Substitutions in a nanobody directed at a bacterial ribosomal-protein-alanine acetyltransferase

The target was a bacterial ribosomal-protein-alanine acetyltransferase, represented by this sequence: MHREPFDLIEGWPDNGGEGLRPGDLDRLLALLESIQPGSWSMDQLRNERSRSDGLGVWTCRGKVAVAALLGRIIVDELHILELVTAIADRRQGLAKRLLARAFMLAGRRGCSRALLELRASNHVAQRLYESVGFVVVGARPRYYGDGEAALLMTRPFDEVERGTPDGESIL

The starting binder was a 112-residue nanobody (VHH): EVQLVESGGGLVQAGGSLRLSCVASGITIEDDVMAWYRQPPGNERDWVATIVVDTGLYADSVKGRFTVSRDNAKNTLYLQMNSLEPEDTATYYCWDPDEEIWGQGTLVTVSS

This is the structural model for those sequences.
Amino acid sequence: MHREPFDLIEGWPDNGGEGLRPGDLDRLLALLESIQPGSWSMDQLRNERSRSDGLGVWTCRGKVAVAALLGRIIVDELHILELVTAIADRRQGLAKRLLARAFMLAGRRGCSRALLELRASNHVAQRLYESVGFVVVGARPRYYGDGEAALLMTRPFDEVERGTPDGESIL
Amino acid sequence: EVQLVESGGGLVQAGGSLRLSCVASGITIEDDVMAWYRQPPGNERDWVATIVVDTGLYADSVKGRFTVSRDNAKNTLYLQMNSLEPEDTATYYCWDPDEEIWGQGTLVTVSS
């Protein structure tokens, strides 16, 4: 039952989070490689980090990244590009915590909802997203390179508050 | 007081091998993210390899030829370089991003 504490890292759009370090991109890349080999390069990750419309949050156990969410804010919508959790650290609520934090950050930036696309066969991810308020709103046939359809999901921000964070406010 | 000191560079013929070492003092690097960079003559520093715990990540130009590792008992980071080519000629630097420190570098020259 007992697990090591997890540190939340807010990589962009600003360094409002604790102790962002130069090695945080290396940690994130190692996580992405462990889950999705070859999907990201260091140059792509640096480019994503530099985007003014980007949003990145992840968690570490000690000096190892164990879960990450990458997204972009387009007009008033948070578009989730990646949500990954290391296999050894799954079922610890990390993905839900990242989603909750991303909704808070995007809401502060004026977003009213989140959107994502996932493989139609990814029932585990679909159930996770439904558990935090996403609903399926469409599908795109033959969306992925292997011909698999994507599900389109959206979640309105009902409880997005700028108001009263526990110790994260200007207070 | 925290230092990273590289060694093992030198002149080597194309196709040869070298092993670089980076000894850390003033810190323990056991679980740190550690990296190797190189600066070819007249160019900027380029990423070569990173080790996260026991996982090595590599630039495309060195995949399959270079291996990053560490020996926690000696507090030392290694870069094993095989099948060296003239374009691998550079000053190689060890970097600890958590401490934000660079080593002084070790020169590798690969002759054709």

The site centred on a target helix bearing Asp26, Arg27, Leu29, Ala30 and Glu33, flanked by the loop residues Pro22, Gly23 and Lys63 and by the helical Met42. In the starting binder, Val33 of CDR1 and Thr50, Val52 and Leu57 of CDR2 lay along the central helix, while the framework residue Trp47 rested against target Met42. Pro97 and Glu100 of CDR3 met the target loop at Pro22. Binder Asp32 and Asp98 formed salt bridges with target Lys63 and Arg27, respectively.

All structures and binding outcomes reported here were predicted by a model, and none was measured in an experiment. Residues are numbered sequentially along each chain, not by an antibody scheme. Each mutant of the binder was compared with its parent, the best design at that point.

The first mutant combined E30K and P97A, and it scored far above the starting design. Binder position 30, in CDR1, had no stable contact as either glutamate or lysine. In CDR3, Pro97 had touched target Pro22 and Gly23, whereas Ala97 touched only Pro22. Elsewhere, binder Val33 reached target Gly23, Val52 reached target Arg27, and Thr50 gained a hydrogen bond to target Asp26. Removing the proline ring may have let the binder settle closer, although this mutant alone could not separate the two substitutions. Both were carried forward.

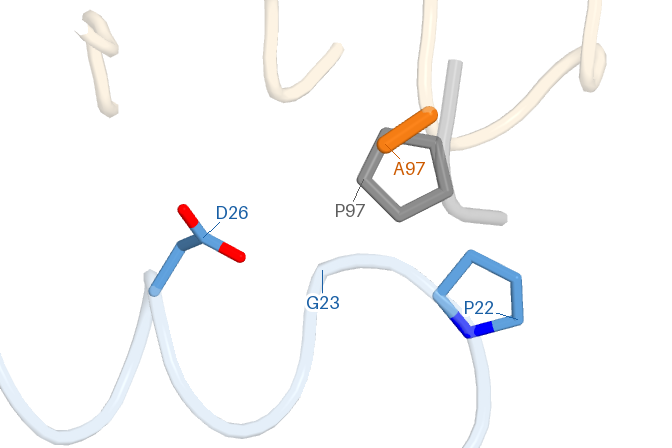
P97A is shown near target Pro22, Gly23 and Asp26, with the old side chain in gray, the new one in orange and target residues in blue. Here and below, any dashes link polar atoms that lie close in one sampled model; only those that persist from model to model count as bonds in the text.

V33T with V52L was predicted to weaken binding greatly. In the parent, both valines lay against target Asp26 and Arg27, with Val33 also touching Gly23 and Val52 touching Ala30. The model could not place the mutant reliably. A hydroxyl in place of a methyl at 33, or a longer side chain at 52, may have spoiled a close fit.

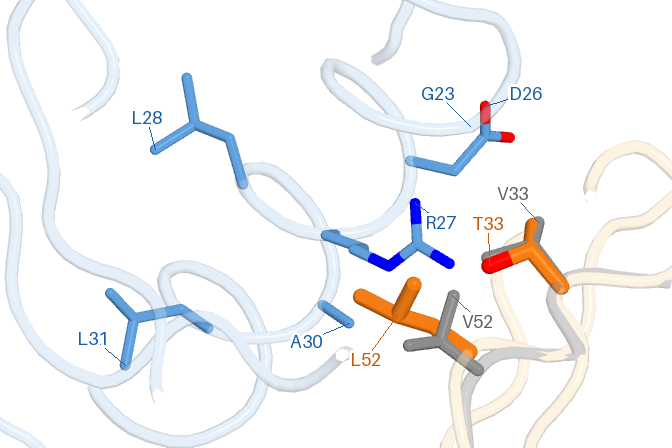
V33T and V52L are overlaid on the parent's pose, near target Gly23, Asp26, Arg27 and Ala30.

The pair V33I and T55N scored far below the parent. Isoleucine added a carbon where binder Val33 met target Gly23, Asp26 and Arg27, and asparagine put an amide where Thr55 of CDR2 met target Ala30 and Glu33. No dependable complex emerged to show which change was responsible.

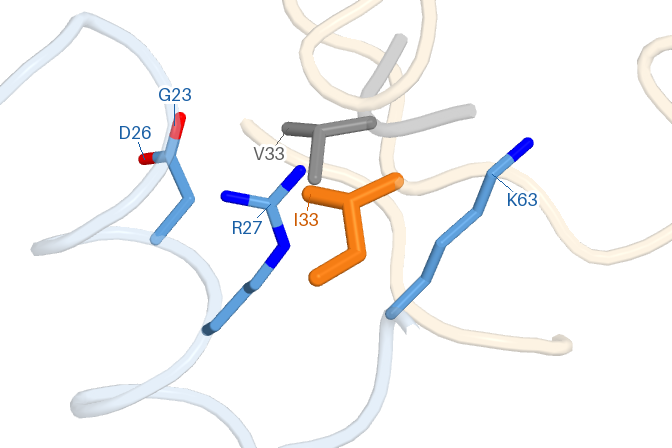
V33I is shown with target Gly23, Asp26, Arg27 and Lys63.

A mutant carrying L57F and D98S was much less likely to bind, by the model. Binder Leu57 had lain across target Asp26, Leu29, Ala30 and Glu33, while Asp98 had paired with target Arg27 and touched Lys63. The mutant's position on the target was uncertain. Serine cannot form the salt bridge, and a rigid phenyl ring may have crowded the helix, so either substitution could have contributed.

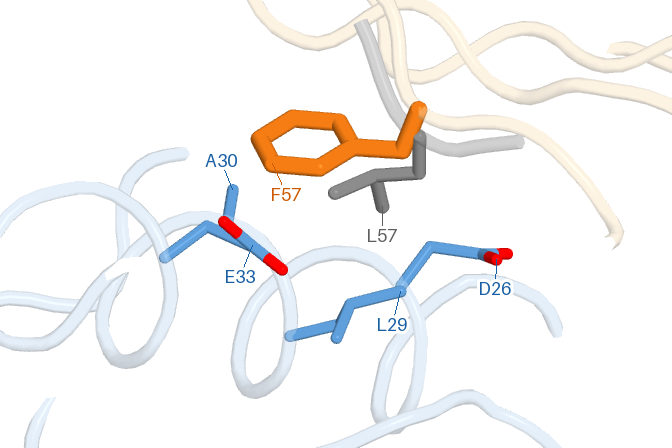
L57F is shown beside target Asp26, Leu29, Ala30 and Glu33.

D54T alone scored about level with the parent and was not retained. Neither aspartate nor threonine at this CDR2 position made a lasting contact with the target, which probably explains why removing the charge mattered so little.

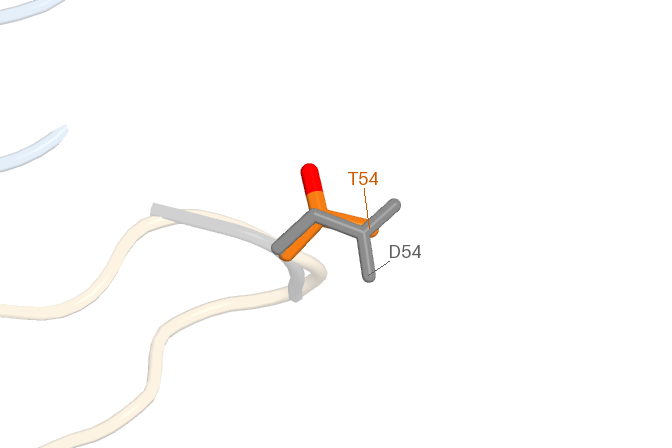
D54T is shown, with no target residue close enough to be drawn.

For V33I with T50W, the predicted effect was strongly negative. The parent's Thr50 had been hydrogen-bonded to target Asp26, which binder Val33 also touched, and the mutant had no well-defined binding mode. Tryptophan replaced a small hydroxyl-bearing side chain with a large ring system, a plausible source of crowding, but its effect could not be separated from that of isoleucine.

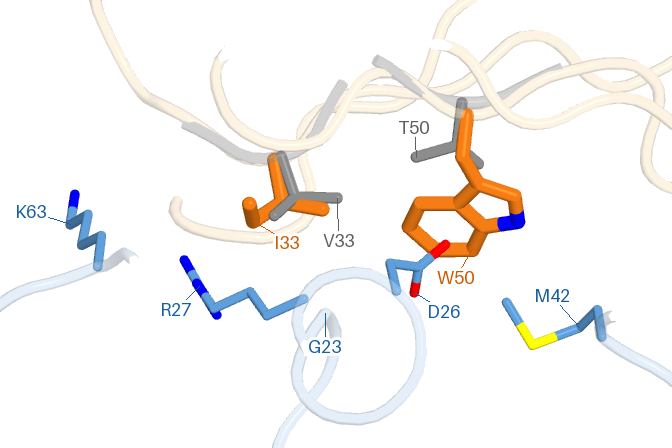
V33I and T50W are overlaid on the parent's pose, with target Gly23, Asp26, Arg27, Met42 and Lys63.

The single substitution A97L scored far below the parent. Binder Ala97 had rested against target Pro22, and with leucine there the model no longer found a convincing complex. Because nothing else had changed, the loss belonged to this position. It suggested that there was little spare room beside the target loop, even for a nonpolar side chain.

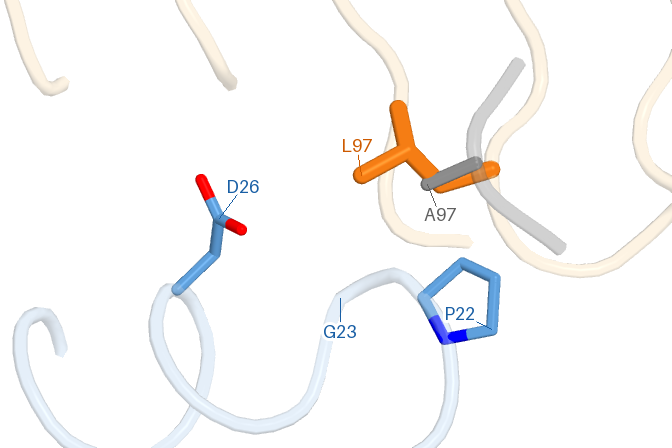
A97L is shown next to target Pro22, Gly23 and Asp26.

Together, T50R and T55I were predicted to weaken binding sharply. Binder Arg50 exchanged the threonine's hydrogen bond to target Asp26 for a salt bridge. Ile55 kept the contact with target Ala30 but lost that with Glu33. Binder Leu57 also lost touch with target Asp26, while Val53 gained a contact with target Val64, in a strand. The new charge pair was thus no guarantee of improvement, perhaps because the long arginine was hard to accommodate or because position 55 suited threonine better.

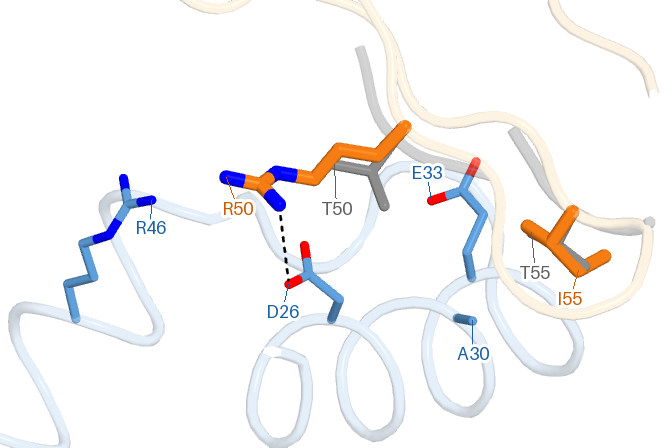
T50R and T55I are shown with target Asp26, Ala30, Glu33 and Arg46.

With V33Y and V52M, the model rated the nanobody far less likely to bind. The two compact valines had sat against target Asp26 and Arg27, and no trustworthy arrangement was found for their replacements. An aromatic ring and a long, flexible methionine may have needed more space than the helix surface allowed.

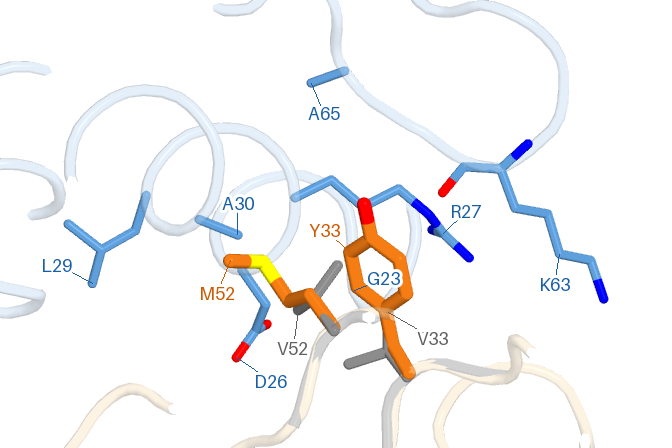
V33Y and V52M are overlaid on the parent's pose, near target residues including Asp26, Arg27, Ala30 and Lys63.

K30E, which restored the starting residue, left predicted binding essentially unchanged. Binder position 30 again made no stable contact with either charge. Since this mutant differed from the starting design only by P97A, the earlier large gain could be assigned to the alanine. The parent kept Lys30.

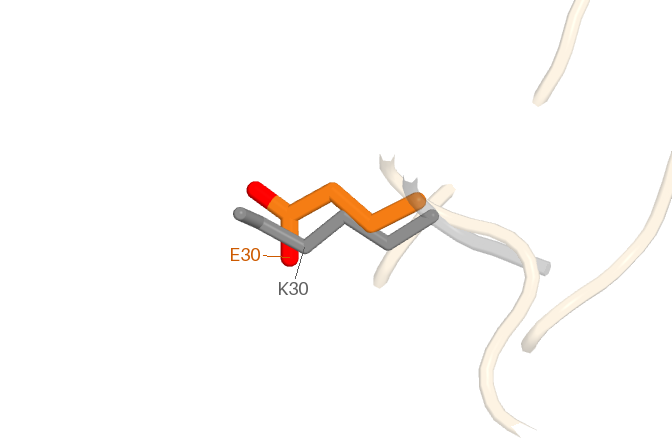
K30E is shown, with no target residue near enough to appear.

The combination of T50R and D98Y had a large negative predicted effect. It altered both the binder threonine that was hydrogen-bonded to target Asp26 and the aspartate that was paired with target Arg27, and the mutant could not be positioned with confidence. An uncharged tyrosine would be expected to complement target Arg27 and Lys63 less well than aspartate, though arginine may have shared the blame.

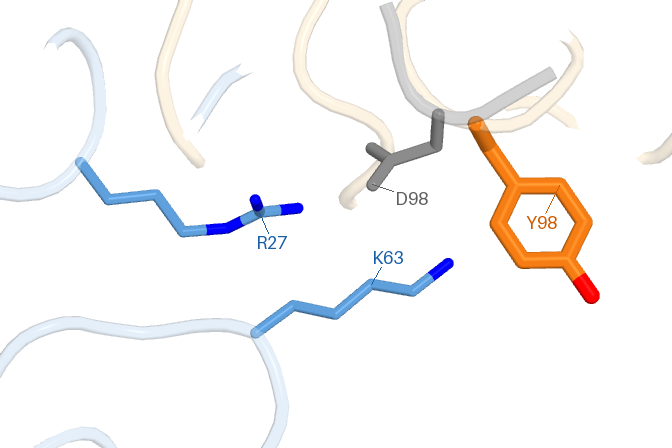
D98Y is overlaid on the parent's pose, beside target Arg27 and Lys63.

V33L with L57F scored far below the parent. Between them, binder Val33 and Leu57 had spanned the target surface from Gly23 to Glu33, but the mutant yielded no reliable contacts. Both substitutions preserved hydrophobic character, which pointed to size or shape as the likelier problem.

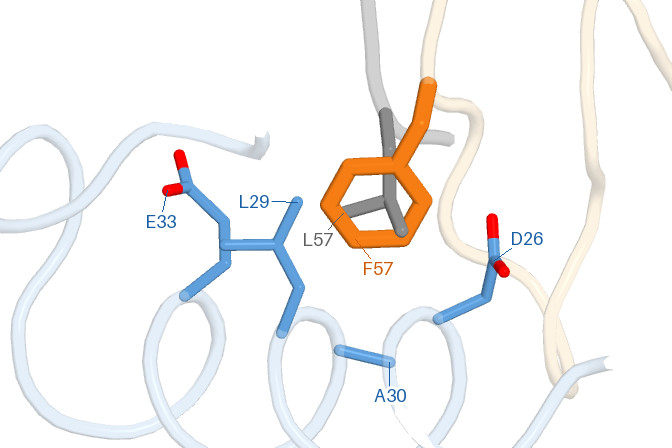
L57F is shown with target Asp26, Leu29, Ala30 and Glu33.

L57V alone was predicted to strengthen binding, and this mutant became the parent. Binder Val57 retained the contacts with target Leu29, Ala30 and Glu33 and gave up the one with Asp26. Trp95 of CDR3 now reached target Pro22, while binder Val33 no longer touched target Gly23. The shorter, beta-branched side chain may have covered the nonpolar part of the helix while allowing the binder to sit more favorably.

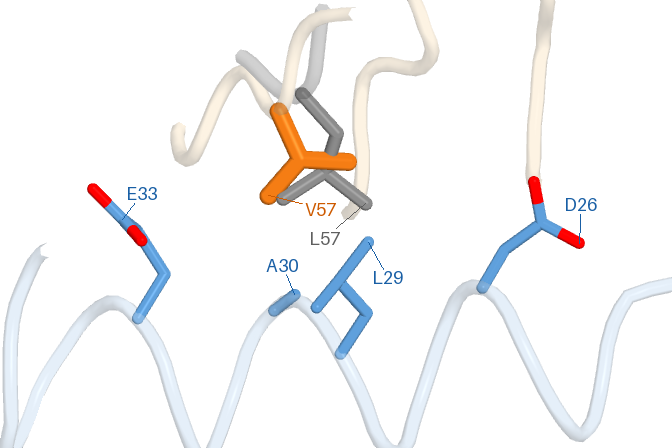
L57V is shown against target Asp26, Leu29, Ala30 and Glu33.

The predicted effect of T28D was about neutral, and the substitution was not kept. This CDR1 position did not engage the target consistently before or after the change, so the added carboxylate apparently had no partner there.

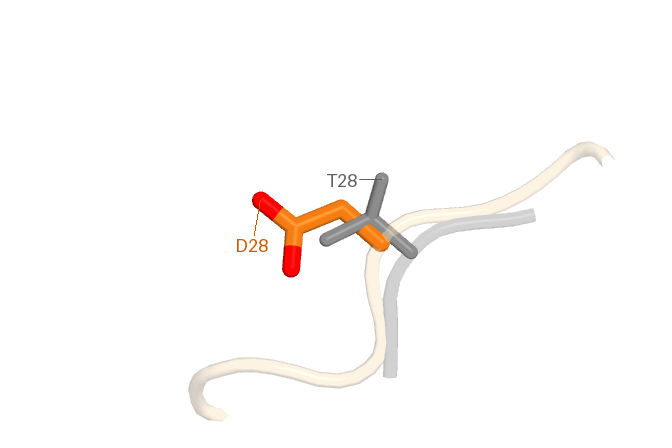
T28D is shown, with no target residue within drawing range.

T50Q combined with E100L made binding much less likely, by the model. Binder Thr50 had supplied a hydrogen bond to target Asp26, and Glu100 had leaned on target Pro22. The mutant had no clear placement. Glutamine can also donate hydrogen bonds, but its greater reach may have been unsuitable, and a cost from the leucine could not be excluded.

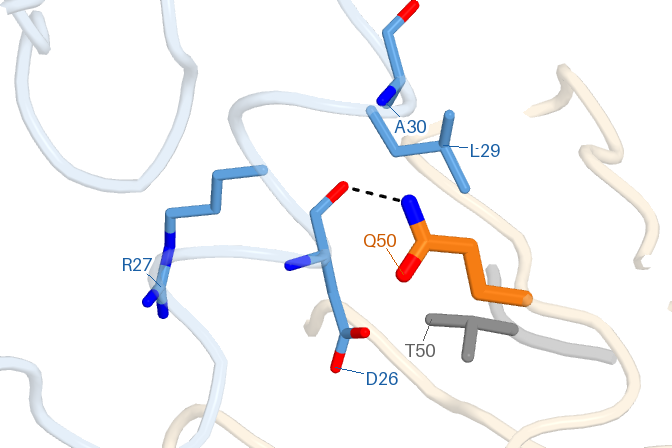
T50Q is shown near target Asp26, Arg27, Leu29 and Ala30.

The mutant with D31E and D98P scored far below the parent. Asp31 of CDR1 had only grazed target Lys63, whereas binder Asp98 had both touched it and formed the salt bridge with target Arg27. The mutant's complex was too uncertain to interpret. Proline, which removes the charge and restricts the backbone, seemed the more probable cause, but it was not tested alone.

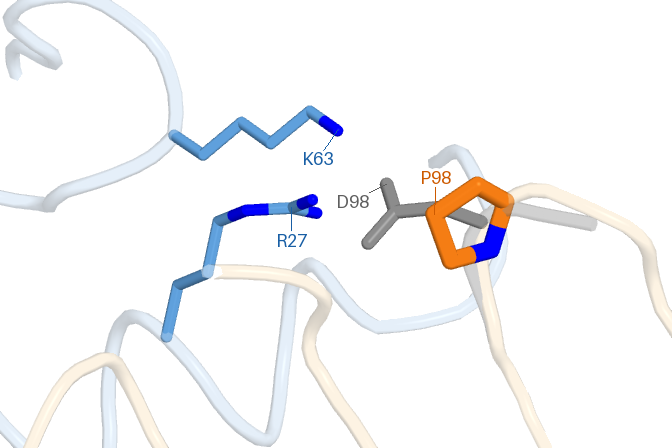
D98P is overlaid on the parent's pose, with target Arg27 and Lys63.

V53A together with G56P had a positive predicted effect, and both CDR2 substitutions were carried forward. Binder Ala53, like the valine before it, only brushed target Val64. Pro56 made marginal contact with target Glu33, where glycine had made no stable contact. These small differences did not explain the gain. Proline may have stiffened the loop in a useful shape, but neither substitution could be credited separately.

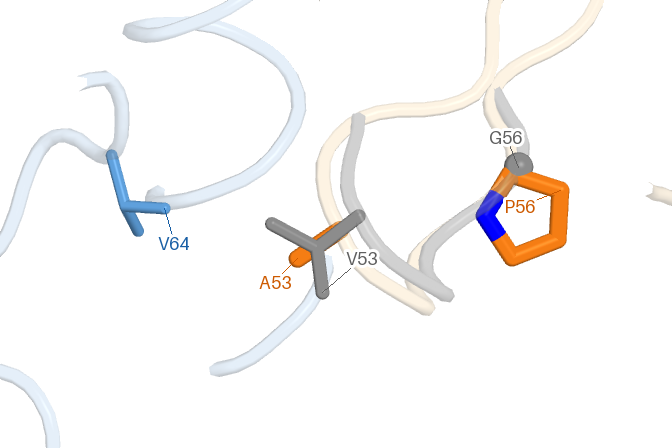
V53A and G56P are shown with target Val64.

V57Y with A97V was predicted to weaken binding greatly. Binder Tyr57 formed a hydrogen bond to target Asp26 and still touched Leu29 and Ala30, but not Glu33, while Val97 stayed against target Pro22. Binder Val33 regained target Gly23. However, Thr50 lost its hydrogen bond to target Asp26, Trp47 lost target Met42, and Trp95 lost target Pro22. One or both larger side chains may have shifted the binder, gaining local contacts at the expense of others across the site.

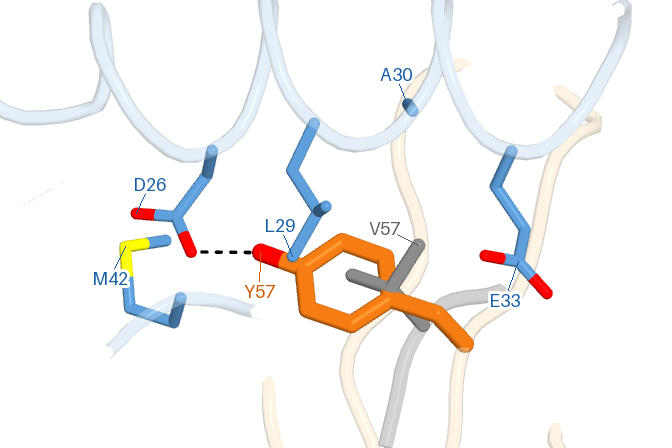
V57Y is shown with target Asp26, Leu29, Ala30, Glu33 and Met42.

The best design overall carried E30K, V53A, G56P, L57V and P97A. It scored far above the starting nanobody, and its interface was predicted with confidence.

Its sequence was: EVQLVESGGGLVQAGGSLRLSCVASGITIKDDVMAWYRQPPGNERDWVATIVADTPVYADSVKGRFTVSRDNAKNTLYLQMNSLEPEDTATYYCWDADEEIWGQGTLVTVSS

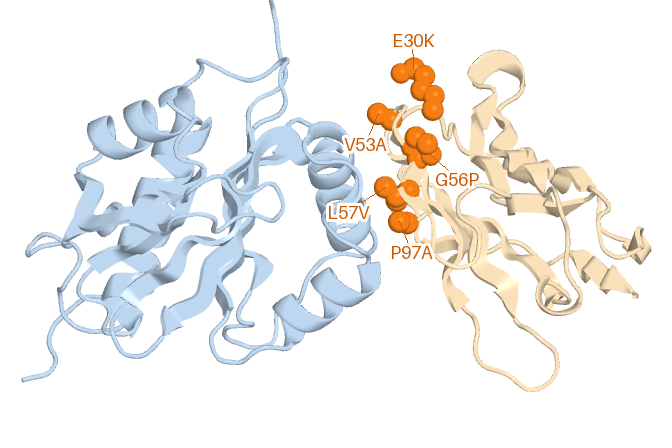
The whole final complex is shown with the target in pale blue, the binder in pale orange and the side chains that differ from the start as orange spheres.

Taken together, the predictions favored compact side chains against the target helix and the neighboring loop. Binder Val33, Thr50, Val52, Thr55 and Val57 covered the helix from Asp26 to Glu33, and Trp47 lay against target Leu29 and Met42. Binder Trp95, Ala97 and Glu100 gathered around target Pro22. The polar links came from a short hydrogen-bond donor, Thr50, facing target Asp26, and from the acidic Asp32 and Asp98 facing target Lys63 and Arg27. The clearest preferences were for alanine at binder position 97 and valine at 57, with Ala53 and Pro56 favored as a pair. The substitutions tried at binder positions 28, 30 and 54 made little difference.

The predictions argued against added bulk on the binder's contact face, most directly leucine at 97. Every mutant that enlarged position 33, 50, 52 or 57, or replaced Thr55 or Asp98, also scored far below its parent, although all of these carried two substitutions. By the model, this target was best served by keeping the central side chains small, retaining the acids opposite its basic residues, and avoiding long or aromatic replacements even where they offered a new salt bridge or hydrogen bond.